Scientist: What does this surface ask of a binder? The target is an ArsR family transcriptional regulator from an unclassified Halogeometricum.

Target sequence: MSMATDIAIATDKDHADILADVVGHPAGAPTVEELDYMCPNFDAEEIRRHLSTLQRAGIVQISELESVSSPSGSPTQFVKLTNDARERLNAEGLFPQEAWQRQYTAVEKPPRIKELEALPRPQS

Starting binder, a 72-residue minibinder: LPEEGLRMLREFLRSKGVDTEGTDEFFQSLVRMPHEEVYRRIKERFSHLSQKKVNKIFSKFMRLVYLFVNNQ

Predicted complex (target, then binder):
Amino acid sequence: MSMATDIAIATDKDHADILADVVGHPAGAPTVEELDYMCPNFDAEEIRRHLSTLQRAGIVQISELESVSSPSGSPTQFVKLTNDARERLNAEGLFPQEAWQRQYTAVEKPPRIKELEALPRPQS
Amino acid sequence: LPEEGLRMLREFLRSKGVDTEGTDEFFQSLVRMPHEEVYRRIKERFSHLSQKKVNKIFSKFMRLVYLFVNNQ
Repeated sequence: MSMATDIAIATDKDHADILADVVGHPAGAPTVEELDYMCPNFDAEEIRRHLSTLQRAGIVQISELESVSSPSGSPTQFVKLTNDARERLNAEGLFPQEAWQRQYTAVEKPPRIKELEALPRPQS
Repeated sequence: LPEEGLRMLREFLRSKGVDTEGTDEFFQSLVRMPHEEVYRRIKERFSHLSQKKVNKIFSKFMRLVYLFVNNQ
């Protein structure tokens, strides 16, 4: 697929909301529940659908750490930009990490979000 | 915020069942304030709403400021 298409997909209104929260996460690799807490327009199901589109486009990747499990016992899934997407978006000046991390830092976190923040992260 | 940004914010608030009377003036007063002060004022203004809804209002406002006030 054309790499120029990645910019168009990443800047789509709905995808940009999700990507802002991905880059704003302190570890750059939120879980879907952390995204749902921050993302203004979507519930978790809508977020998963958009993430599937972004993953197929090569913009995000979903990683698991087998040492980190959900309450159901399945591995916890973490969302991060692919290295290609990070390089392409940085080259265009899109989704600057500092701006979105400042927004994330300003928000009060309930105990559940603080528990999720304590999870080990892929490539952190 | 330009009128388009305020319109988008009103539509977002209405979609969450939030009354929009007086919100244009309120949010315009927050433009260019530090993030922590913006969050505090939104939390106070919408103290009758859940913390999750307050946080989503804050996030939406900050995104609109990024889009319309701060260039990419």

Colleague: It asks for several things at once. The target offers acids at Asp21, Asp36 and Glu108, greasy or aromatic surface at Tyr37, Met38, Ala106 and Val107, and a loop from Cys39 to Phe42 with exposed backbone. A binder has to cover the nonpolar parts without stranding polar groups, and to match the charges. The complexes discussed here are modelled, and the verdicts on binding are computed from those models; nothing is measured. The starting design has no pose the prediction can be trusted on.

Scientist: Begin with N55S, on the binder's helix 4. What does trading an amide for a small hydroxyl do?

Colleague: The substitution is predicted to strengthen binding, so N55S becomes the current lead. Ser55 now rests against the target's Tyr37. With no reliable starting pose, Asn55's old role is unknown. Perhaps the smaller side chain lets the helix sit closer there, but that is only an inference.

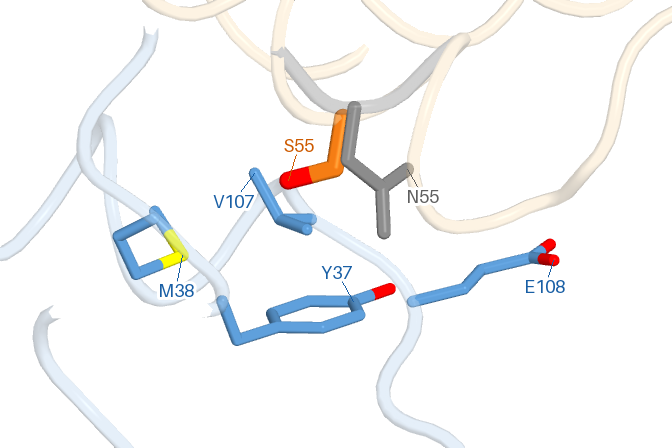
Close-up of N55S, with the old side chain in gray, the new one in orange and the target's Tyr37, Met38, Val107 and Glu108 in blue. Each close-up shows one of several predicted models, with close polar atoms joined by dashes; the text goes by what most predictions agree on, which may be fewer bonds.

Scientist: Next, F58K, one turn along the same helix. Could a lysine serve there, with acids in the neighbourhood?

Colleague: This mutant is predicted to weaken binding severely, and the current lead stays. Phe58 lies against the target's Gln103, Ala106 and Val107; with Lys58 the model no longer settles on a trustworthy pose. A likely reason is that a charged side chain is a poor replacement for an aromatic ring on largely nonpolar surface.

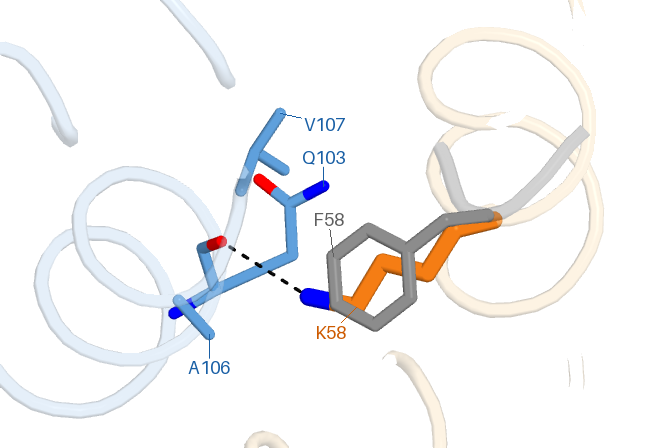
Close-up of F58K, with the target's Gln103, Ala106 and Val107.

Scientist: And R63I, further down helix 4, which swaps charge for grease?

Colleague: Binding is predicted to weaken, so Arg63 is kept. In the current lead it forms a salt bridge with the target's Asp17 and also lies against Trp100. Ile63 leaves no dependable pose to read. Isoleucine cannot pair with an acid, which probably accounts for at least part of the loss.

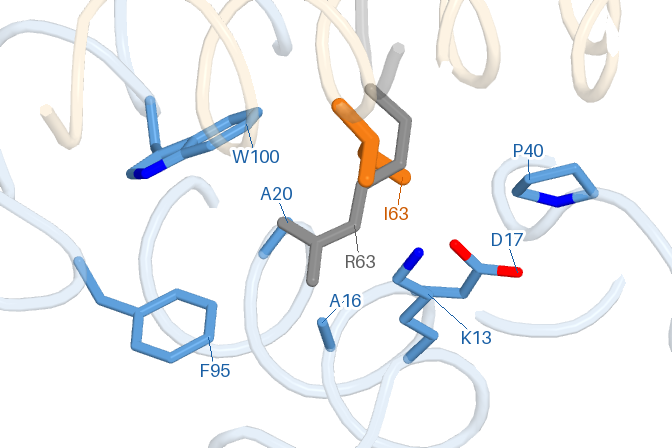
Close-up of R63I, with the target's Lys13, Ala16, Asp17, Ala20, Pro40, Phe95 and Trp100.

Scientist: Back to position 58 with F58T. Is a small, uncharged side chain enough?

Colleague: No, it too is predicted to weaken binding, though less drastically than lysine, and Phe58 remains. Thr58 only grazes the target's Val107, losing Gln103 and Ala106. Elsewhere the binder's Lys16 and Ser55 gain hydrogen bonds, to the backbone of Pro40 and to Tyr37, while Lys60 loses one to Asn41. Threonine is probably too small to replace the ring's contact area.

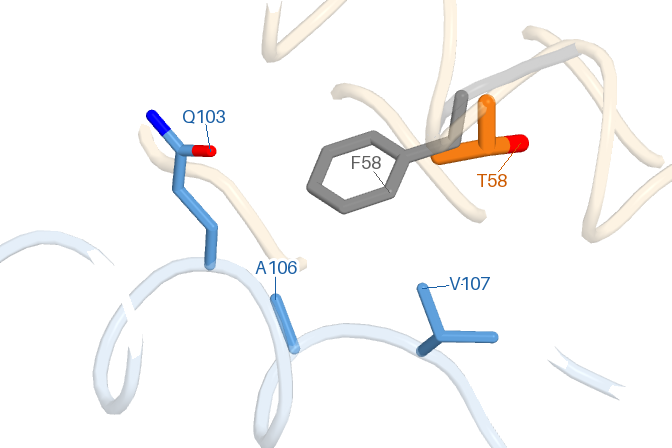
Close-up of F58T, with the target's Gln103, Ala106 and Val107.

Scientist: What about R63K, which keeps the positive charge but changes its carrier?

Colleague: That one is predicted to strengthen binding, and R63K joins N55S in the current lead. Lys63 pairs with the target's Asp21 instead of Asp17, still touches Asp17 and Trp100, and adds contact with Pro40. The binder's Gln51 gives up a hydrogen bond to the backbone of Glu108. A positive charge plausibly suits this acidic patch; why lysine should beat arginine is less clear.

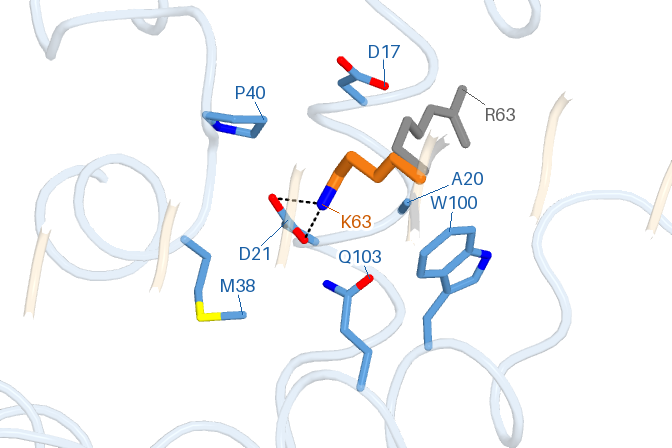
Close-up of R63K, with the target's Asp17, Ala20, Asp21, Met38, Pro40, Trp100 and Gln103.

Scientist: Now E36K on helix 3, a full charge reversal.

Colleague: A large loss: the mutant is predicted to weaken binding badly, and Glu36 stays. Yet Lys36 makes fuller contact with the target's Ala106 than Glu36 does, and the binder's Gln51 and Ser55 gain hydrogen bonds. Against that, Tyr39 of the binder leaves Ala106 and Gln51 leaves Pro110. These contacts do not explain so large a drop.

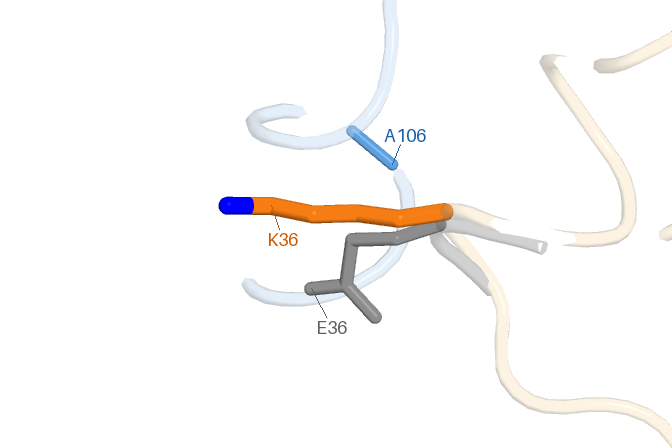
Close-up of E36K, with the target's Ala106.

Scientist: On helix 1, does F12Q do better beside the polar loop?

Colleague: It is predicted to weaken binding, so the current lead keeps Phe12. The phenylalanine sits on the target's Pro40, whereas Gln12 moves to Asn41. The mutant even gains a Ser55 hydrogen bond to Tyr37 and a Lys60 salt bridge with Asp17. Losing a nonpolar match with proline may cost more than those additions return.

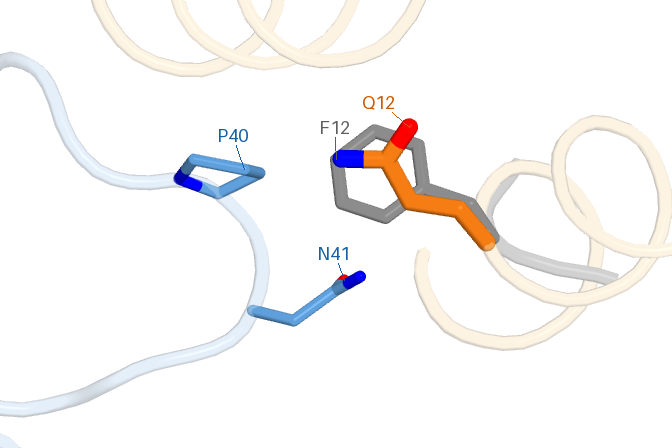
Close-up of F12Q, with the target's Pro40 and Asn41.

Scientist: Position 58 again: F58Y keeps the ring and adds a hydroxyl.

Colleague: Even this mild substitution is predicted to weaken binding, and Phe58 is retained. Tyr58 gains a hydrogen bond to the backbone of the target's Gln103 and still meets Val107, but loses Ala106. Three other binder residues, His35, Gln51 and Ser55, gain hydrogen bonds as well. The added polarity perhaps sits poorly on this mostly nonpolar patch.

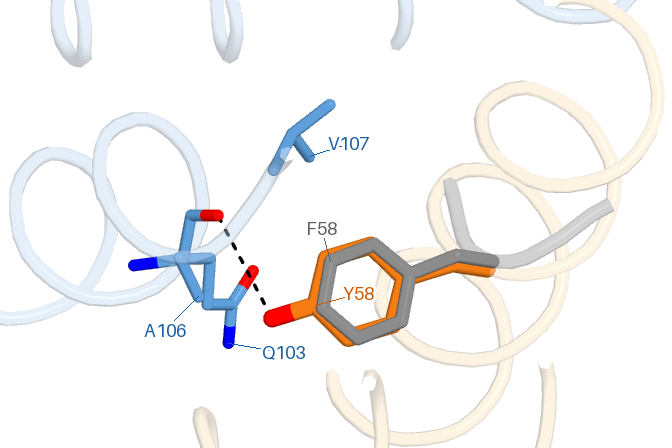
Close-up of F58Y, with the target's Gln103, Ala106 and Val107.

Scientist: What happens with S59V, which gives up a hydroxyl for a branched nonpolar side chain?

Colleague: Here the substitution is predicted to strengthen binding, and it is carried forward. Ser59 makes a hydrogen bond to the backbone of the target's Met38; Val59 forfeits that and covers Pro40 and Gln103 instead. Lys63 of the binder also picks up a salt bridge with Asp17. Nonpolar contact with the proline seems the likelier benefit, though the shift at Lys63 may contribute.

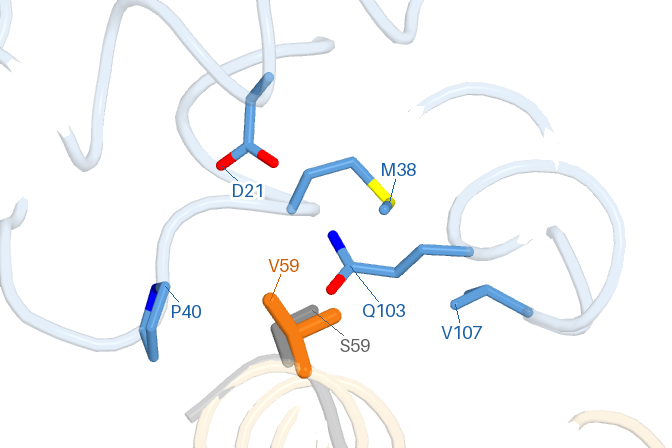
Close-up of S59V, with the target's Asp21, Met38, Pro40, Gln103 and Val107.

Scientist: Then V59A tests how much of that valine is needed.

Colleague: Much of it, apparently: the mutant is predicted to weaken binding by a wide margin, and Val59 stays. Ala59 still reaches the target's Pro40 but not Gln103, and the binder's Lys63 loses its salt bridge with Asp17. Alanine is nonpolar too, so its smaller size is the probable problem.

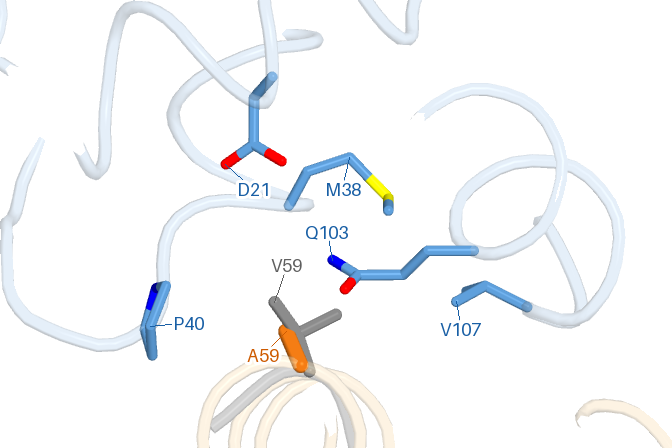
Close-up of V59A, with the target's Asp21, Met38, Pro40, Gln103 and Val107.

Scientist: Near the end of helix 4, what does Y66E do?

Colleague: It is predicted to weaken binding, and the current lead is unchanged. Both Tyr66 and Glu66 lie against the target's Trp100, but with glutamate the binder's Lys63 loses its salt bridge with Asp17. An acid is likely a poorer partner for tryptophan than an aromatic ring is.

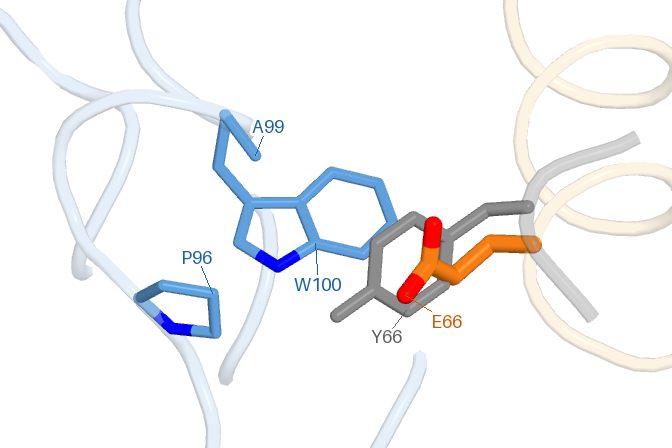
Close-up of Y66E, with the target's Pro96, Ala99 and Trp100.

Scientist: And V59E, which puts a longer, charged side chain at 59?

Colleague: Binding is predicted to weaken sharply, so valine holds its place. Glu59 does find a hydrogen bond to the target's Gln103 and contact with Met38, but it leaves Pro40 and brings its negative charge close to Asp21. The binder's Lys63 also loses its salt bridge with Asp17. Repulsion between like charges is a reasonable explanation.

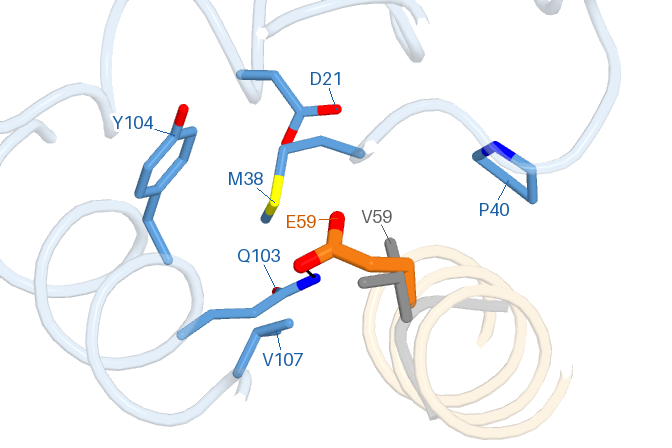
Close-up of V59E, with the target's Asp21, Met38, Pro40, Gln103, Tyr104 and Val107.

Scientist: Does Y66F show whether the tyrosine's hydroxyl matters?

Colleague: It makes essentially no predicted difference to binding, and Tyr66 is kept. Phe66 moves from the target's Trp100 to Arg102, Gln103 and Ala106. The hydroxyl therefore looks dispensable, while the ring can find contacts in either place.

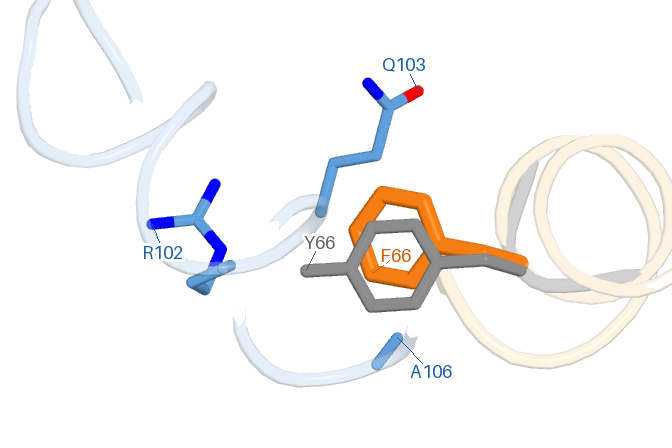
Close-up of Y66F, the old binder laid onto the new pose, with the target's Arg102, Gln103 and Ala106.

Scientist: Try K56W, a bulky aromatic in the middle of helix 4.

Colleague: The mutant is predicted to weaken binding heavily, and Lys56 remains. That lysine makes hydrogen bonds to the backbone of the target's Asp36 and Cys39 while resting on Pro40; Trp56 keeps only the proline. The binder's Lys60 and Lys63 lose polar contacts too, with Asn41 and Asp17. Tryptophan carries no positive charge and cannot replace lysine's polar role, which probably matters here.

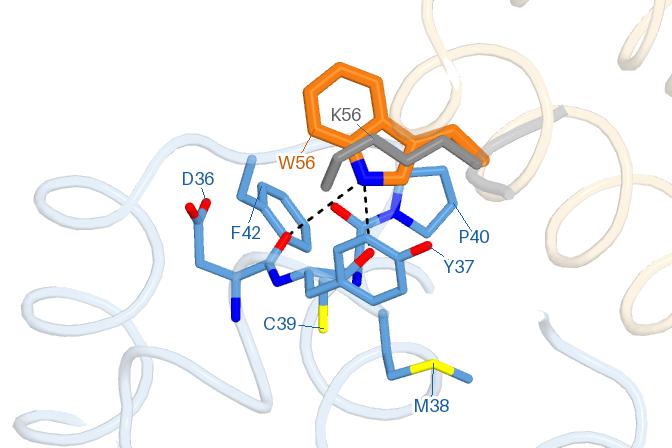
Close-up of K56W, with the target's Asp36, Tyr37, Met38, Cys39, Pro40 and Phe42.

Scientist: Then Q51E, at the start of helix 4?

Colleague: This substitution is predicted to strengthen binding, and it enters the current lead. The contacts do not say why. Gln51 touches the target's Pro110, while Glu51 has no steady partner. The whole pose shifts: the binder's Lys16 gains hydrogen bonds to the backbone of Pro40 and Asn41, and His35 trades Arg102 and Gln103 for Glu108. Any benefit from Glu51 itself looks indirect.

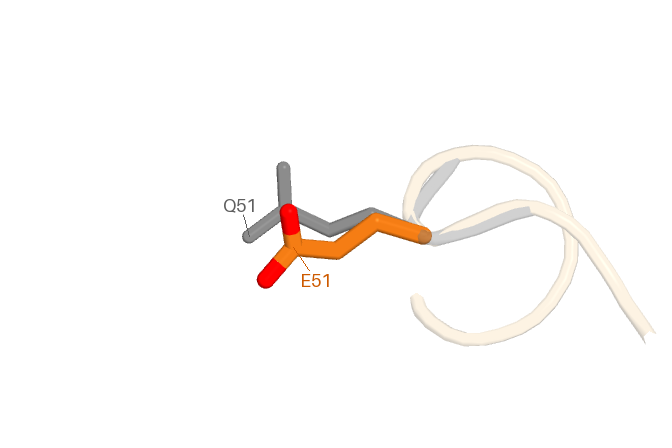
Close-up of Q51E, the old binder laid onto the new pose, with no target residue close enough to be drawn.

Scientist: And M62R, which sets a positive charge near Glu108?

Colleague: Predicted binding stays about level, so Met62 is kept. Methionine lies against the target's Val107 and Glu108; Arg62 exchanges that for a salt bridge with Glu108. The gain in charge pairing and the loss of nonpolar contact may roughly cancel.

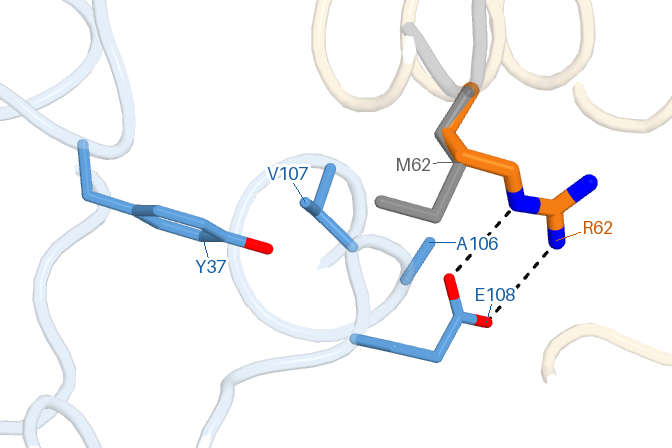
Close-up of M62R, with the target's Tyr37, Ala106, Val107 and Glu108.

Scientist: So which design stands at the end?

Colleague: The one carrying N55S, R63K, S59V and Q51E. It is predicted to bind far more strongly than the start, and its modelled interface is now a confident one.

Final binder: LPEEGLRMLREFLRSKGVDTEGTDEFFQSLVRMPHEEVYRRIKERFSHLSEKKVSKIFVKFMKLVYLFVNNQ

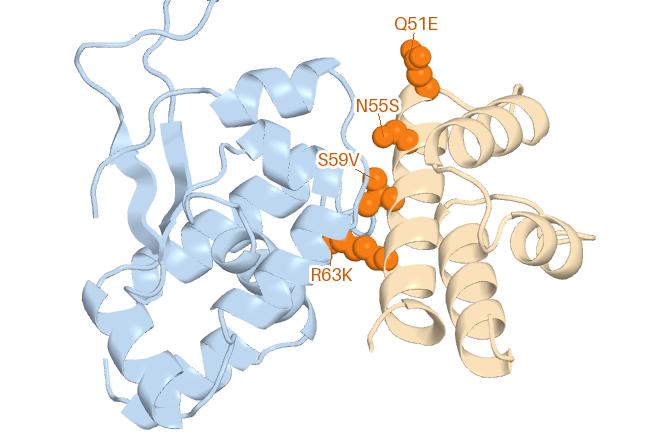
The whole final complex, with the target in pale blue, the binder in pale orange and the side chains that differ from the start as orange spheres.

Scientist: What does this target want from a binder, then?

Colleague: The predictions favor a helix 4 that alternates grease and positive charge. Position 58 wants phenylalanine: lysine, threonine and even tyrosine all fall short. Position 59 wants a nonpolar side chain of valine's size, since alanine is too small and glutamate brings its charge near the target's Asp21. In the final model, Val59 covers Tyr37, Met38, Pro40 and Val107.

Position 63 wants a positive charge, with lysine preferred to arginine; it pairs with Asp21 in the final model. Lys56 should stay, as it serves Asp36 and the loop backbone, and Lys52 also pairs with Asp36, though no substitution tests it. Position 66 favors an aromatic ring, with or without the hydroxyl, over an acid. Position 62 accepts either methionine or arginine.

On helix 1, Phe12 suits Pro40 better than glutamine does. Three preferences are firmer than their explanations: serine over asparagine at 55, glutamate over glutamine at 51, and glutamate over lysine at 36. Above all, avoid putting acids against Asp21 or polar groups where Phe58 sits, and don't count hydrogen bonds as progress if nonpolar cover is lost to get them. Whether the final design truly binds is still unknown.